A tryptophan, set in a loop just ahead of the paired cysteines, was the most distinctive residue of the site on the target, a thioredoxin from Bacteroidia. The binder was an 87-residue miniprotein.

Target sequence: MSKRFYRIVKSGRPILVDFYADWCIPCRLMPPVLKEVKVQYKEKVRIIKVNVDHYPDIATRYHIHNIPAVLLFHDGKIKWSGVGVQKLTDISIALKEILI

Starting binder sequence: GPEKFKYLGVAQMKVNGEPIAFFKFKTEDGRVLVLEKPSNSPAKLYDAKSIAPVSKEIARKAYEAFKGKEDPSIKLHVKELEKYLAQ

Structure prediction before any mutation:
């Protein structure tokens, strides 16, 4: 539900949002990266995935046209974004800026 | 040694129901190039800024520079470069 999404991204910890779709071949490279992020950061970050075909309103609001795409929220504000397949190092740099 | 390229990544979008992949890479002289591959059509190679077509010779050099890299995203790019060169 879109209402739940907005509630989650406004929470007090960083929220990493992975935008994907079933037709997206490079999106299949993101799950291993997200698993590494969860192992490294545990409860310091929450990871949610948004299927752009199931939640087109969310994709439209954040102008998600190219996937995979990753948004990092903190207190409801976008702190970082990445378009295309991301690496652990890309996400770790962004999280370090938040988790001082 | 061989010409150097920097891989910038891959993303897809859907246009009129058709997935289209965009592989981006940077030349040594700083140009950003796009290999655009619609699912059901031949790929195109162009300059990201001007949209002007780019010669297949650059694609051949990029293929040589990226082949053998272990990064899974680069491997996707190499596979599509190989197909493009065979067109």
């Amino acid at each position: 539900m879109s209402k739940r999404f907005y509630r989650i991204v406004k929470s007090g910890r960083p929220i990493l949002v992975d935008f994907y779709a079933d037709w997206c071949i490079p999106c299949r490279l993101m799950p291993p990266v997200l698993k590494e992020v969860k192992v490294q950061y545990k409860e310091k970050v929450r990871i949610i995935k948004v299927n752009v075909d199931h939640y087109p309103d969310i994709a439209t609001r954040y102008h998600i046209h190219n996937i995979p795409a990753v948004l990092l929220f903190h207190d409801g504000k976008i702190k970082w974004s990445g378009v295309g397949v991301q690496k652990l190092t890309d996400i770790s740099i962004a999280l370090k800026e938040i988790l001082i | 040694g061989p010409e150097k390229f920097k891989y910038l990544g891959v993303a897809q979008m859907k246009v009129n129901g058709e997935p289209i992949a965009f592989f981006k890479f940077k030349t040594e002289d700083g140009r950003v190039l796009v290999l655009e591959k619609p699912s059901n059509s031949p790929a195109k190679l162009y300059d990201a800024k001007s949209i002007a077509p780019v010669s297949k010779e650059i694609a051949r050099k990029a293929y040589e520079a990226f082949k053998g890299k272990e990064d899974p995203s680069i491997k996707l790019h190499v596979k599509e470069l190989e197909k493009y060169l065979a067109q």

All structures and outcomes were computed, so each verdict reflects a predicted interface and not an experiment.

In the starting model, the binder's first strand made backbone hydrogen bonds from Val10 to target Val85 and from Gln12 to target Ile67. Binder Lys14 and Pro19 lay against target Trp23, while the binder's second helix met target Pro26, Leu29 and Val85. Binder Asp71 formed a salt bridge with target Lys87. This design was the first running best, and all mutations below were made in the binder.

## Design 1: Lys14Ile

Lys14Ile ranked far worse than the starting design. At this first-strand position, both residues packed against target Trp23, so the contacts did not explain the drop. Lysine's long, flexible chain may lie along an indole ring better than a β-branched side chain can.

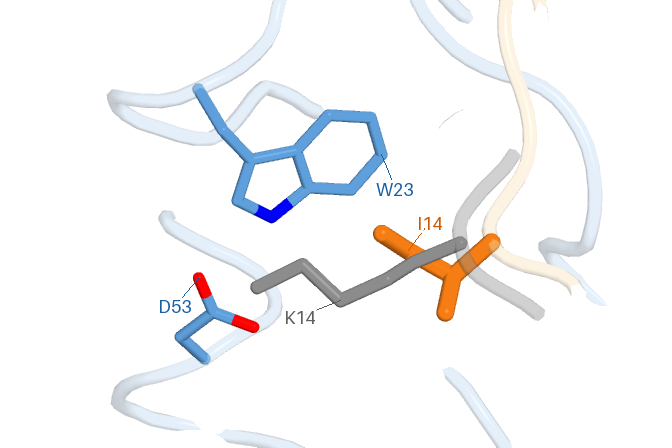
Lys14Ile, with the old side chain in gray, the new one in orange, and target Trp23 and Asp53 in blue. In every panel, a dashed line is a polar contact in that particular model; the description keeps to bonds found in a majority of the models.

## Design 2: Gln12Thr/Met13Asn/Lys14Trp

Gln12Thr/Met13Asn/Lys14Trp was predicted to be strongly deleterious relative to the start. Gln12 had touched target Pro26 and hydrogen-bonded to the backbone of target Ile25 and Ile67. Met13 had rested on target His65 and Asn66, and Lys14 on target Trp23. With this stretch of strand rewritten, the binder could not be placed reliably, and no single mutation could be blamed.

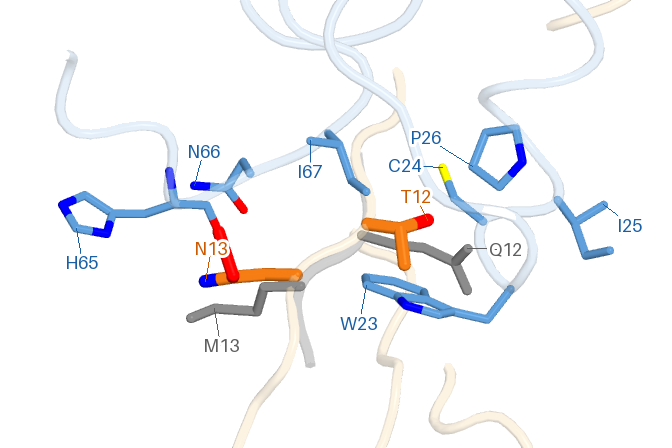
Gln12Thr and Met13Asn beside target Trp23 to Pro26 and His65 to Ile67.

## Design 3: Val10Tyr/Gln12His/Met13Leu

Val10Tyr/Gln12His/Met13Leu greatly underperformed the start in silico. Val10 and Gln12 had both contacted target Pro26 while anchoring the strand through their backbones, but the variant had no dependable binding pose. Aromatic rings may have crowded this close pairing, although the three mutations were not separated.

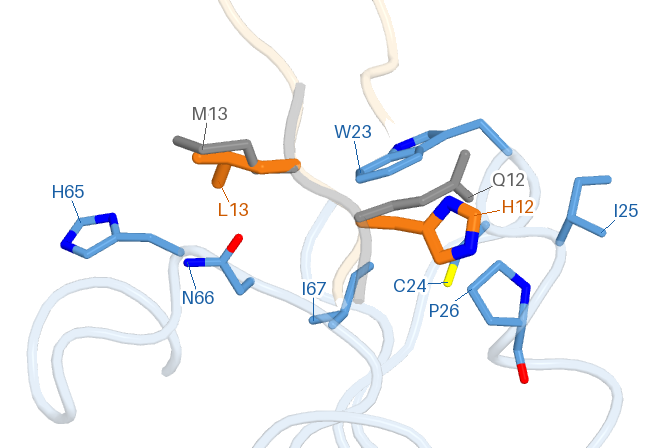
Gln12His and Met13Leu, overlaid on the earlier pose, near target Trp23, Pro26, Asn66 and Ile67.

## Design 4: Pro19Tyr

Pro19Tyr, in the second strand, was predicted to be very harmful compared with the start. Tyrosine still met target Trp23, while binder Val10 gained a contact with target Val85 and binder Leu76 lost one with target Pro26. Proline's compact ring often stacks well on tryptophan, and a larger residue may have shifted how the binder sat.

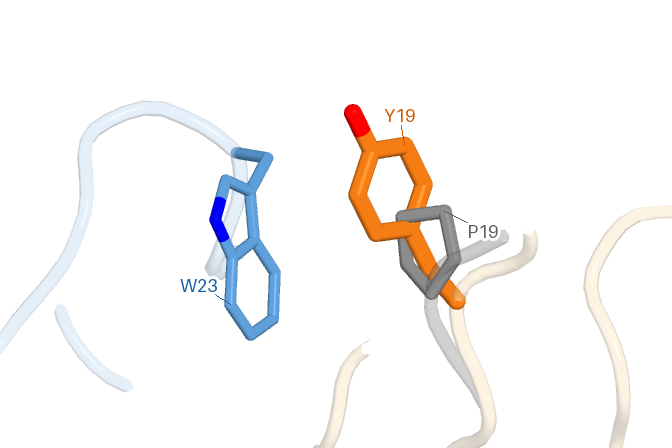
Pro19Tyr next to target Trp23.

## Design 5: Gln12Glu/Phe22Gln/Ile51Glu

Gln12Glu/Phe22Gln/Ile51Glu outperformed the start in silico and became the running best. Glu12 kept the backbone bond to target Ile67 and the packing on target Pro26, added target Cys24, and lost the hydrogen bond to target Ile25. In the second strand, Phe22 had only grazed target Asn66, and Gln22 made no consistent contact. Loop position 51 had no stable target contact with either residue. These small changes did not account for the gain, and this design alone could not assign it to one mutation.

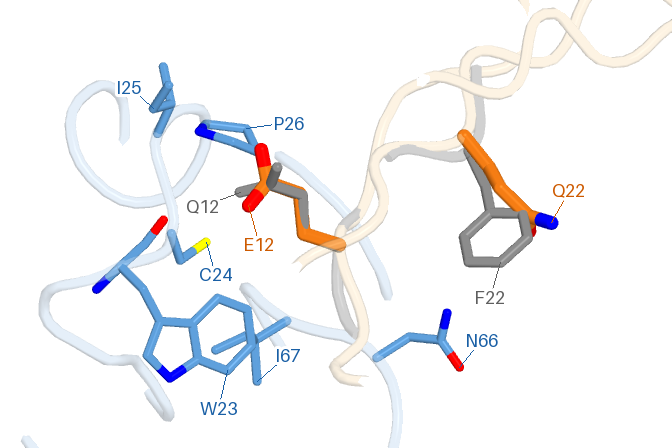
Gln12Glu and Phe22Gln with target Trp23 to Pro26, Asn66 and Ile67.

## Design 6: Lys14Glu

With Lys14Glu, the binder ranked far below design 5. Lys14 had lain on target Trp23, whereas the variant's position on the target was uncertain. Glutamate is shorter and negatively charged, plausibly a poor match for an electron-rich ring. Together with the isoleucine result, this suggested a need for lysine's length, its charge, or both.

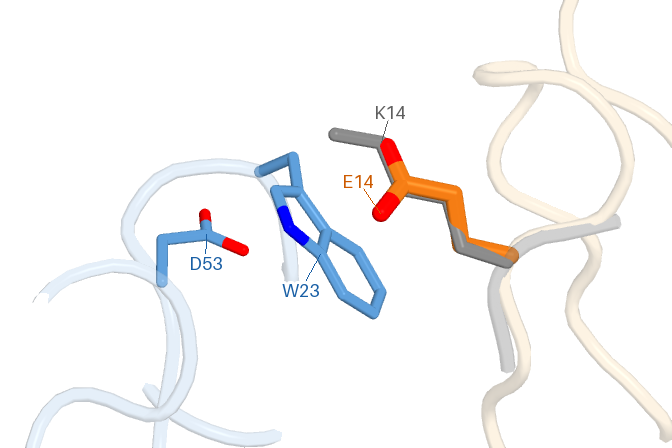
Lys14Glu, superimposed on the earlier pose, with target Trp23 and Asp53.

## Design 7: Glu12Ser/Lys14Ala/Pro19Leu

Glu12Ser/Lys14Ala/Pro19Leu underperformed the running best by a wide margin in silico. It shortened the residue touching target Cys24 and Pro26 and replaced both main partners of target Trp23. No well-defined complex emerged, perhaps because packing was disturbed at several neighbouring points at once.

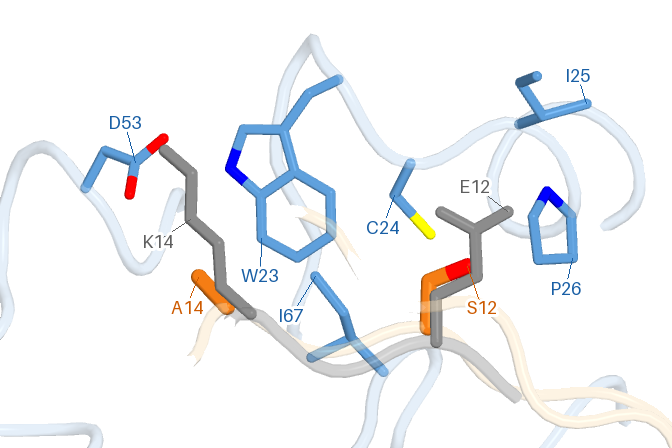
Glu12Ser and Lys14Ala near target Trp23, Cys24, Pro26, Asp53 and Ile67.

## Design 8: Leu76Ala

Leu76Ala was predicted to be highly deleterious to the running best. From the second helix, Leu76 had reached target Pro26 and Leu29, and with alanine the model found no trustworthy pose. A methyl group was probably too short to cover this hydrophobic patch.

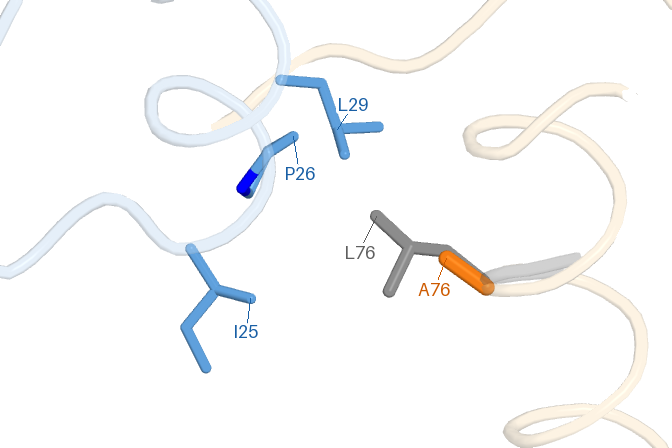
Leu76Ala, laid onto the earlier pose, facing target Ile25, Pro26 and Leu29.

## Design 9: Leu76Gly

Leu76Gly ranked much worse than the running best. The side chain that had met target Pro26 and Leu29 was gone entirely, and the docking was unresolved. Glycine can also weaken a helix, but helix-friendly alanine had fared poorly too, making lost nonpolar packing the likelier shared cause.

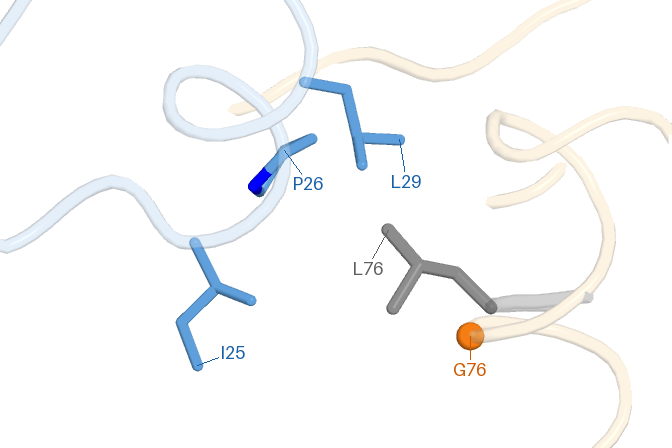
Leu76Gly, overlaid on the earlier pose, with target Ile25, Pro26 and Leu29.

## Design 10: Ser73Val

The prediction for Ser73Val was strongly harmful relative to the running best. Ser73, in the second helix, had touched target Val85. Valine kept that contact and added target Leu29, but binder Pro72 and Leu76 both lost their contacts with that leucine. The larger side chain appeared to gain its contact at its neighbours' expense.

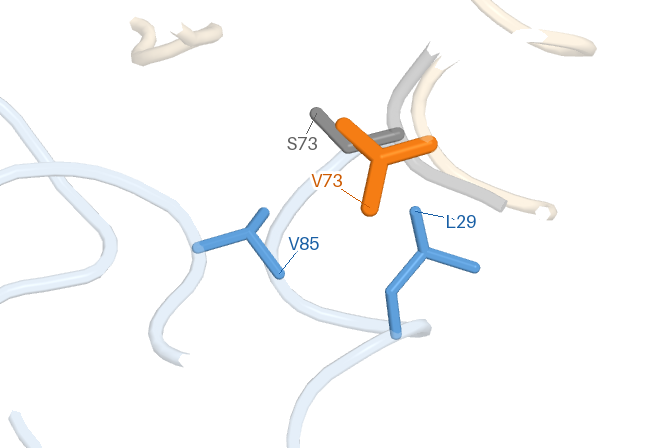
Ser73Val with target Leu29 and Val85.

## Design 11: Asp71Gln

Asp71Gln heavily underperformed the running best in silico. Asp71, in the loop before the second helix, had formed the salt bridge with target Lys87, and the variant could not be docked with confidence. A neutral amide cannot supply that charge pairing, which may have helped orient the binder.

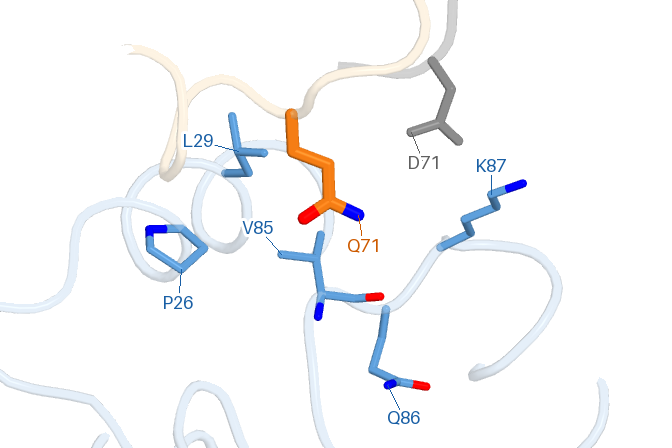
Asp71Gln, superimposed on the earlier pose, near target Leu29, Val85 and Lys87.

## Design 12: Val32Ser/Ser73Asn/Leu76Ala

Val32Ser/Ser73Asn/Leu76Ala ranked far behind the running best. Ser73 had contacted target Val85 and Leu76 had covered target Pro26 and Leu29, while Val32, in the third strand, had no regular target partner. The variant lacked a reliable pose. Leu76Ala alone had done the same, so little could be learned about the other two mutations.

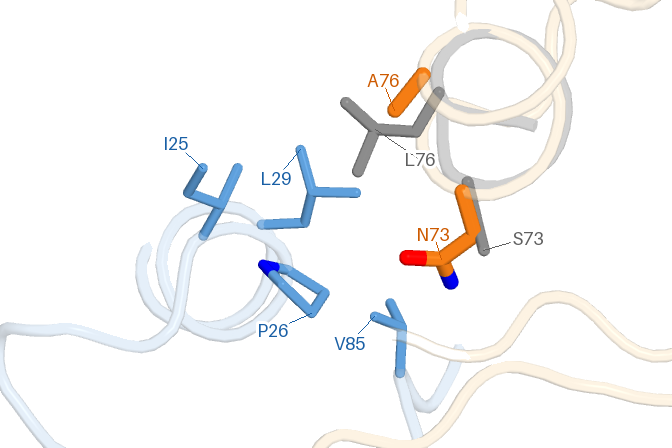
Ser73Asn and Leu76Ala, laid onto the earlier pose, with target Ile25, Pro26, Leu29 and Val85.

## Design 13: Ala11Ser/Glu12Lys/Met13Gln

Ala11Ser/Glu12Lys/Met13Gln was predicted to be severely deleterious to the running best. Ala11 and Met13 had only brushed the target around its Asn66, whereas Glu12 had sat against target Cys24 and Pro26. The model no longer settled on a binding mode. A long, positive side chain may have fitted position 12 badly, but that mutation was not tested alone.

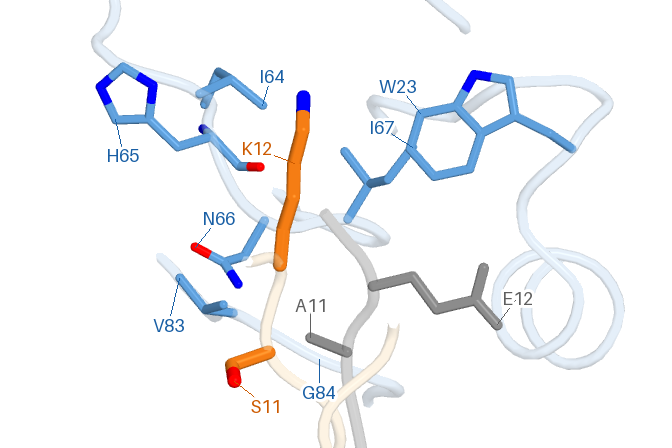
Glu12Lys and Ala11Ser, overlaid on the earlier pose, near target Trp23, Asn66, Ile67, Val83 and Gly84.

## Design 14: Pro19Leu

Pro19Leu ranked far worse than the running best. Leucine retained the contact with target Trp23. Elsewhere, binder Glu12 and Gln22 gained hydrogen bonds to target Ile25 and Asn66, respectively, while Glu12 lost target Cys24 and binder Leu76 lost target Leu29. As with tyrosine, replacing proline altered distant contacts, suggesting that its small, rigid ring helped seat the whole binder.

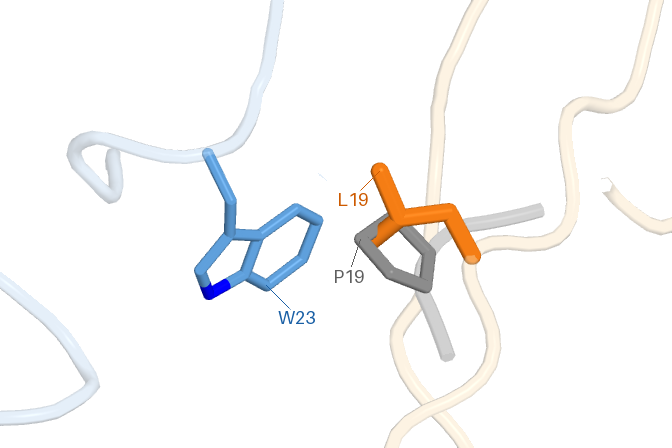
Pro19Leu beside target Trp23.

## Design 15: Ala21Leu

Ala21Leu was predicted to be beneficial and was carried forward with the three mutations of design 5. Ala21, in the second strand, had made no lasting target contact, but leucine reached target Pro26. Binder Val10 also gained packing on target Val85, and binder Glu12 gained target Trp23 and a hydrogen bond to the backbone of target Ile25. Binder Leu76 lost target Leu29. The longer nonpolar side chain probably filled unused space beside the target's proline and let the first strand settle more closely.

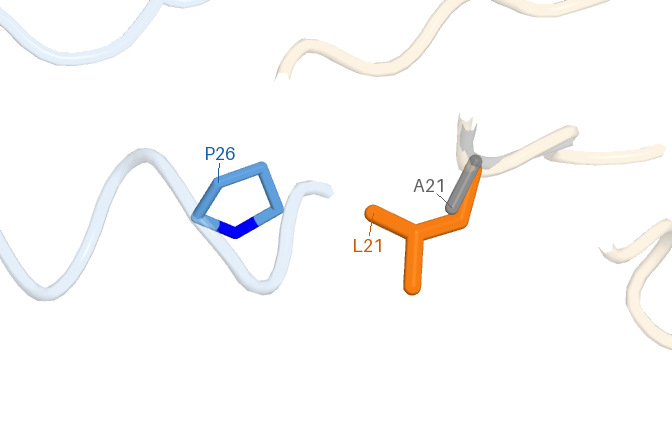
Ala21Leu with target Pro26.

## Design 16: Ser73Tyr

In silico, Ser73Tyr greatly underperformed design 15. Serine had touched only target Val85, whereas tyrosine also reached target Leu29 and Lys87, and binder Pro72 lost its contact with target Leu29. Valine had cost the same contact, so added bulk here seemed to disturb the seating of the helix.

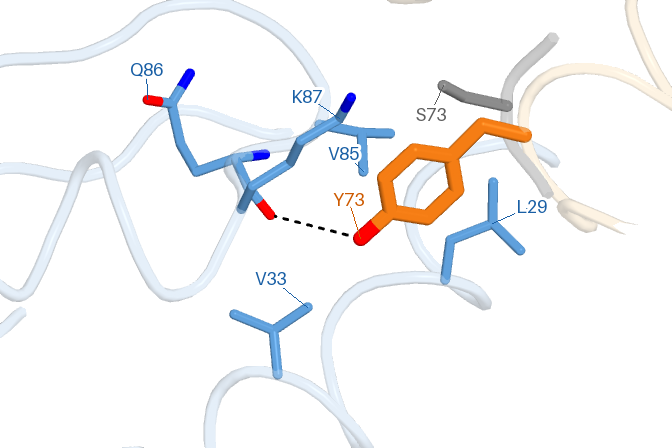
Ser73Tyr among target Leu29, Val33, Val85, Gln86 and Lys87.

## Design 17: Glu12Gln

Glu12Gln, a return to the starting residue, ranked better than design 15 and became the running best. Both residues packed on target Trp23, Cys24 and Pro26 and hydrogen-bonded to the backbone of target Ile25 and Ile67, so the contacts did not distinguish them. A neutral amide is probably easier to bury here than a carboxylate of the same length. The result hinted that design 5 owed its gain to Phe22Gln, Ile51Glu or both, although Leu21 had since changed the surroundings.

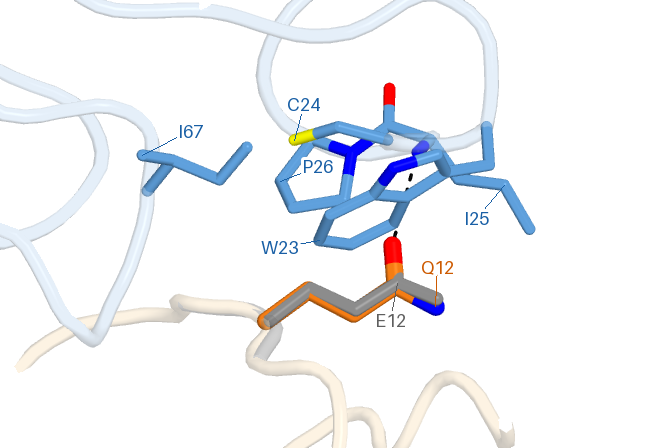
Glu12Gln with target Trp23, Cys24, Ile25, Pro26 and Ile67.

## Design 18: Val10Leu/Leu21Ala/Leu76Tyr

Val10Leu/Leu21Ala/Leu76Tyr was predicted to be very harmful relative to design 17. Leu10 preserved valine's contacts with target Pro26 and Val85, and Tyr76 touched target Ile25, as Leu76 by then did. Ala21 no longer reached target Pro26, and binder Gln12 lost target Trp23. Undoing the helpful Ala21Leu likely contributed, but the effects of the two enlarged side chains could not be separated from it.

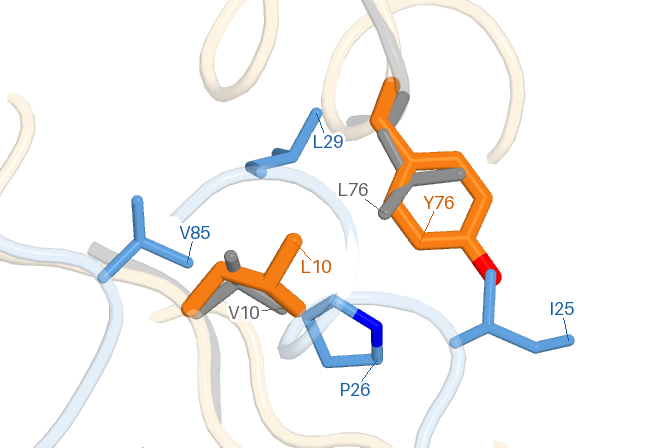
Val10Leu and Leu76Tyr near target Ile25, Pro26, Leu29 and Val85.

## Design 19: Gln12Asn

Gln12Asn ranked much worse than the running best. Asparagine kept the same packing on target Trp23, Cys24 and Pro26 and the same hydrogen bonds, so the contacts offered no explanation. Being one methylene shorter, it may have made those interactions with poorer geometry.

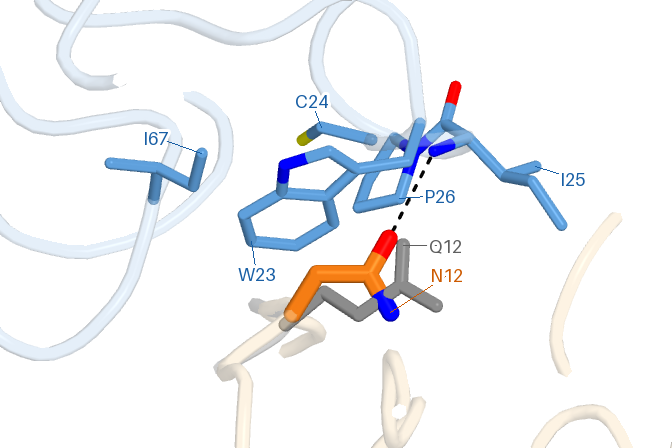
Gln12Asn beside target Trp23 to Pro26 and Ile67.

## The overall best and the target's preferences

Design 17 was the overall best and ranked far better than the start. It carried Ala21Leu/Phe22Gln/Ile51Glu, with position 12 restored to glutamine.

Final binder sequence: GPEKFKYLGVAQMKVNGEPILQFKFKTEDGRVLVLEKPSNSPAKLYDAKSEAPVSKEIARKAYEAFKGKEDPSIKLHVKELEKYLAQ

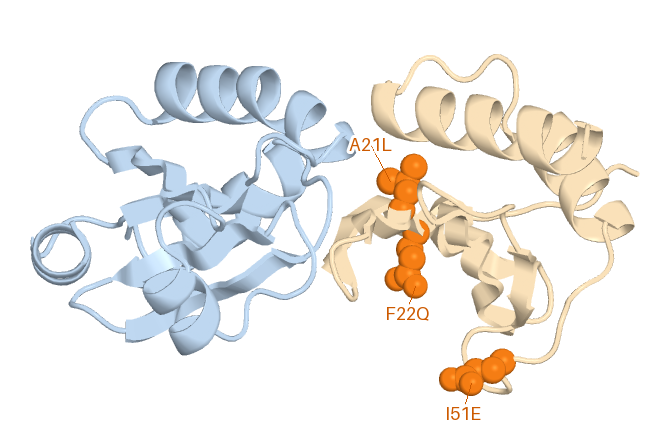
The final complex, with the target in pale blue, the binder in pale orange, and side chains that differ from the start as orange spheres.

The predictions favored a binder strand anchored by backbone hydrogen bonds from Val10 to target Val85 and from Gln12 to target Ile67. Position 12 did best with a neutral amide of glutamine's length, which also bonded to the backbone of target Ile25. Against target Trp23, the preferred partners were a long, positive lysine at binder position 14 and a compact proline at 19. The target's hydrophobic Ile25, Pro26 and Leu29 were matched by nonpolar binder residues: Leu76, Leu21 and Pro72, respectively. The models also favored an acidic Asp71 opposite target Lys87 and a small serine at binder position 73. Polar residues at binder positions 22 and 51 were retained, though their individual value remained unknown.

The predictions argued against shortening Leu76, neutralizing Asp71, enlarging Pro19 or Ser73, putting isoleucine or glutamate at position 14, and shortening or charging Gln12. Extra contacts alone did not ensure a better rank: added bulk was favored at position 21, where it seemed to fill a gap, and disfavored at position 73, where it seemed to displace neighbouring contacts.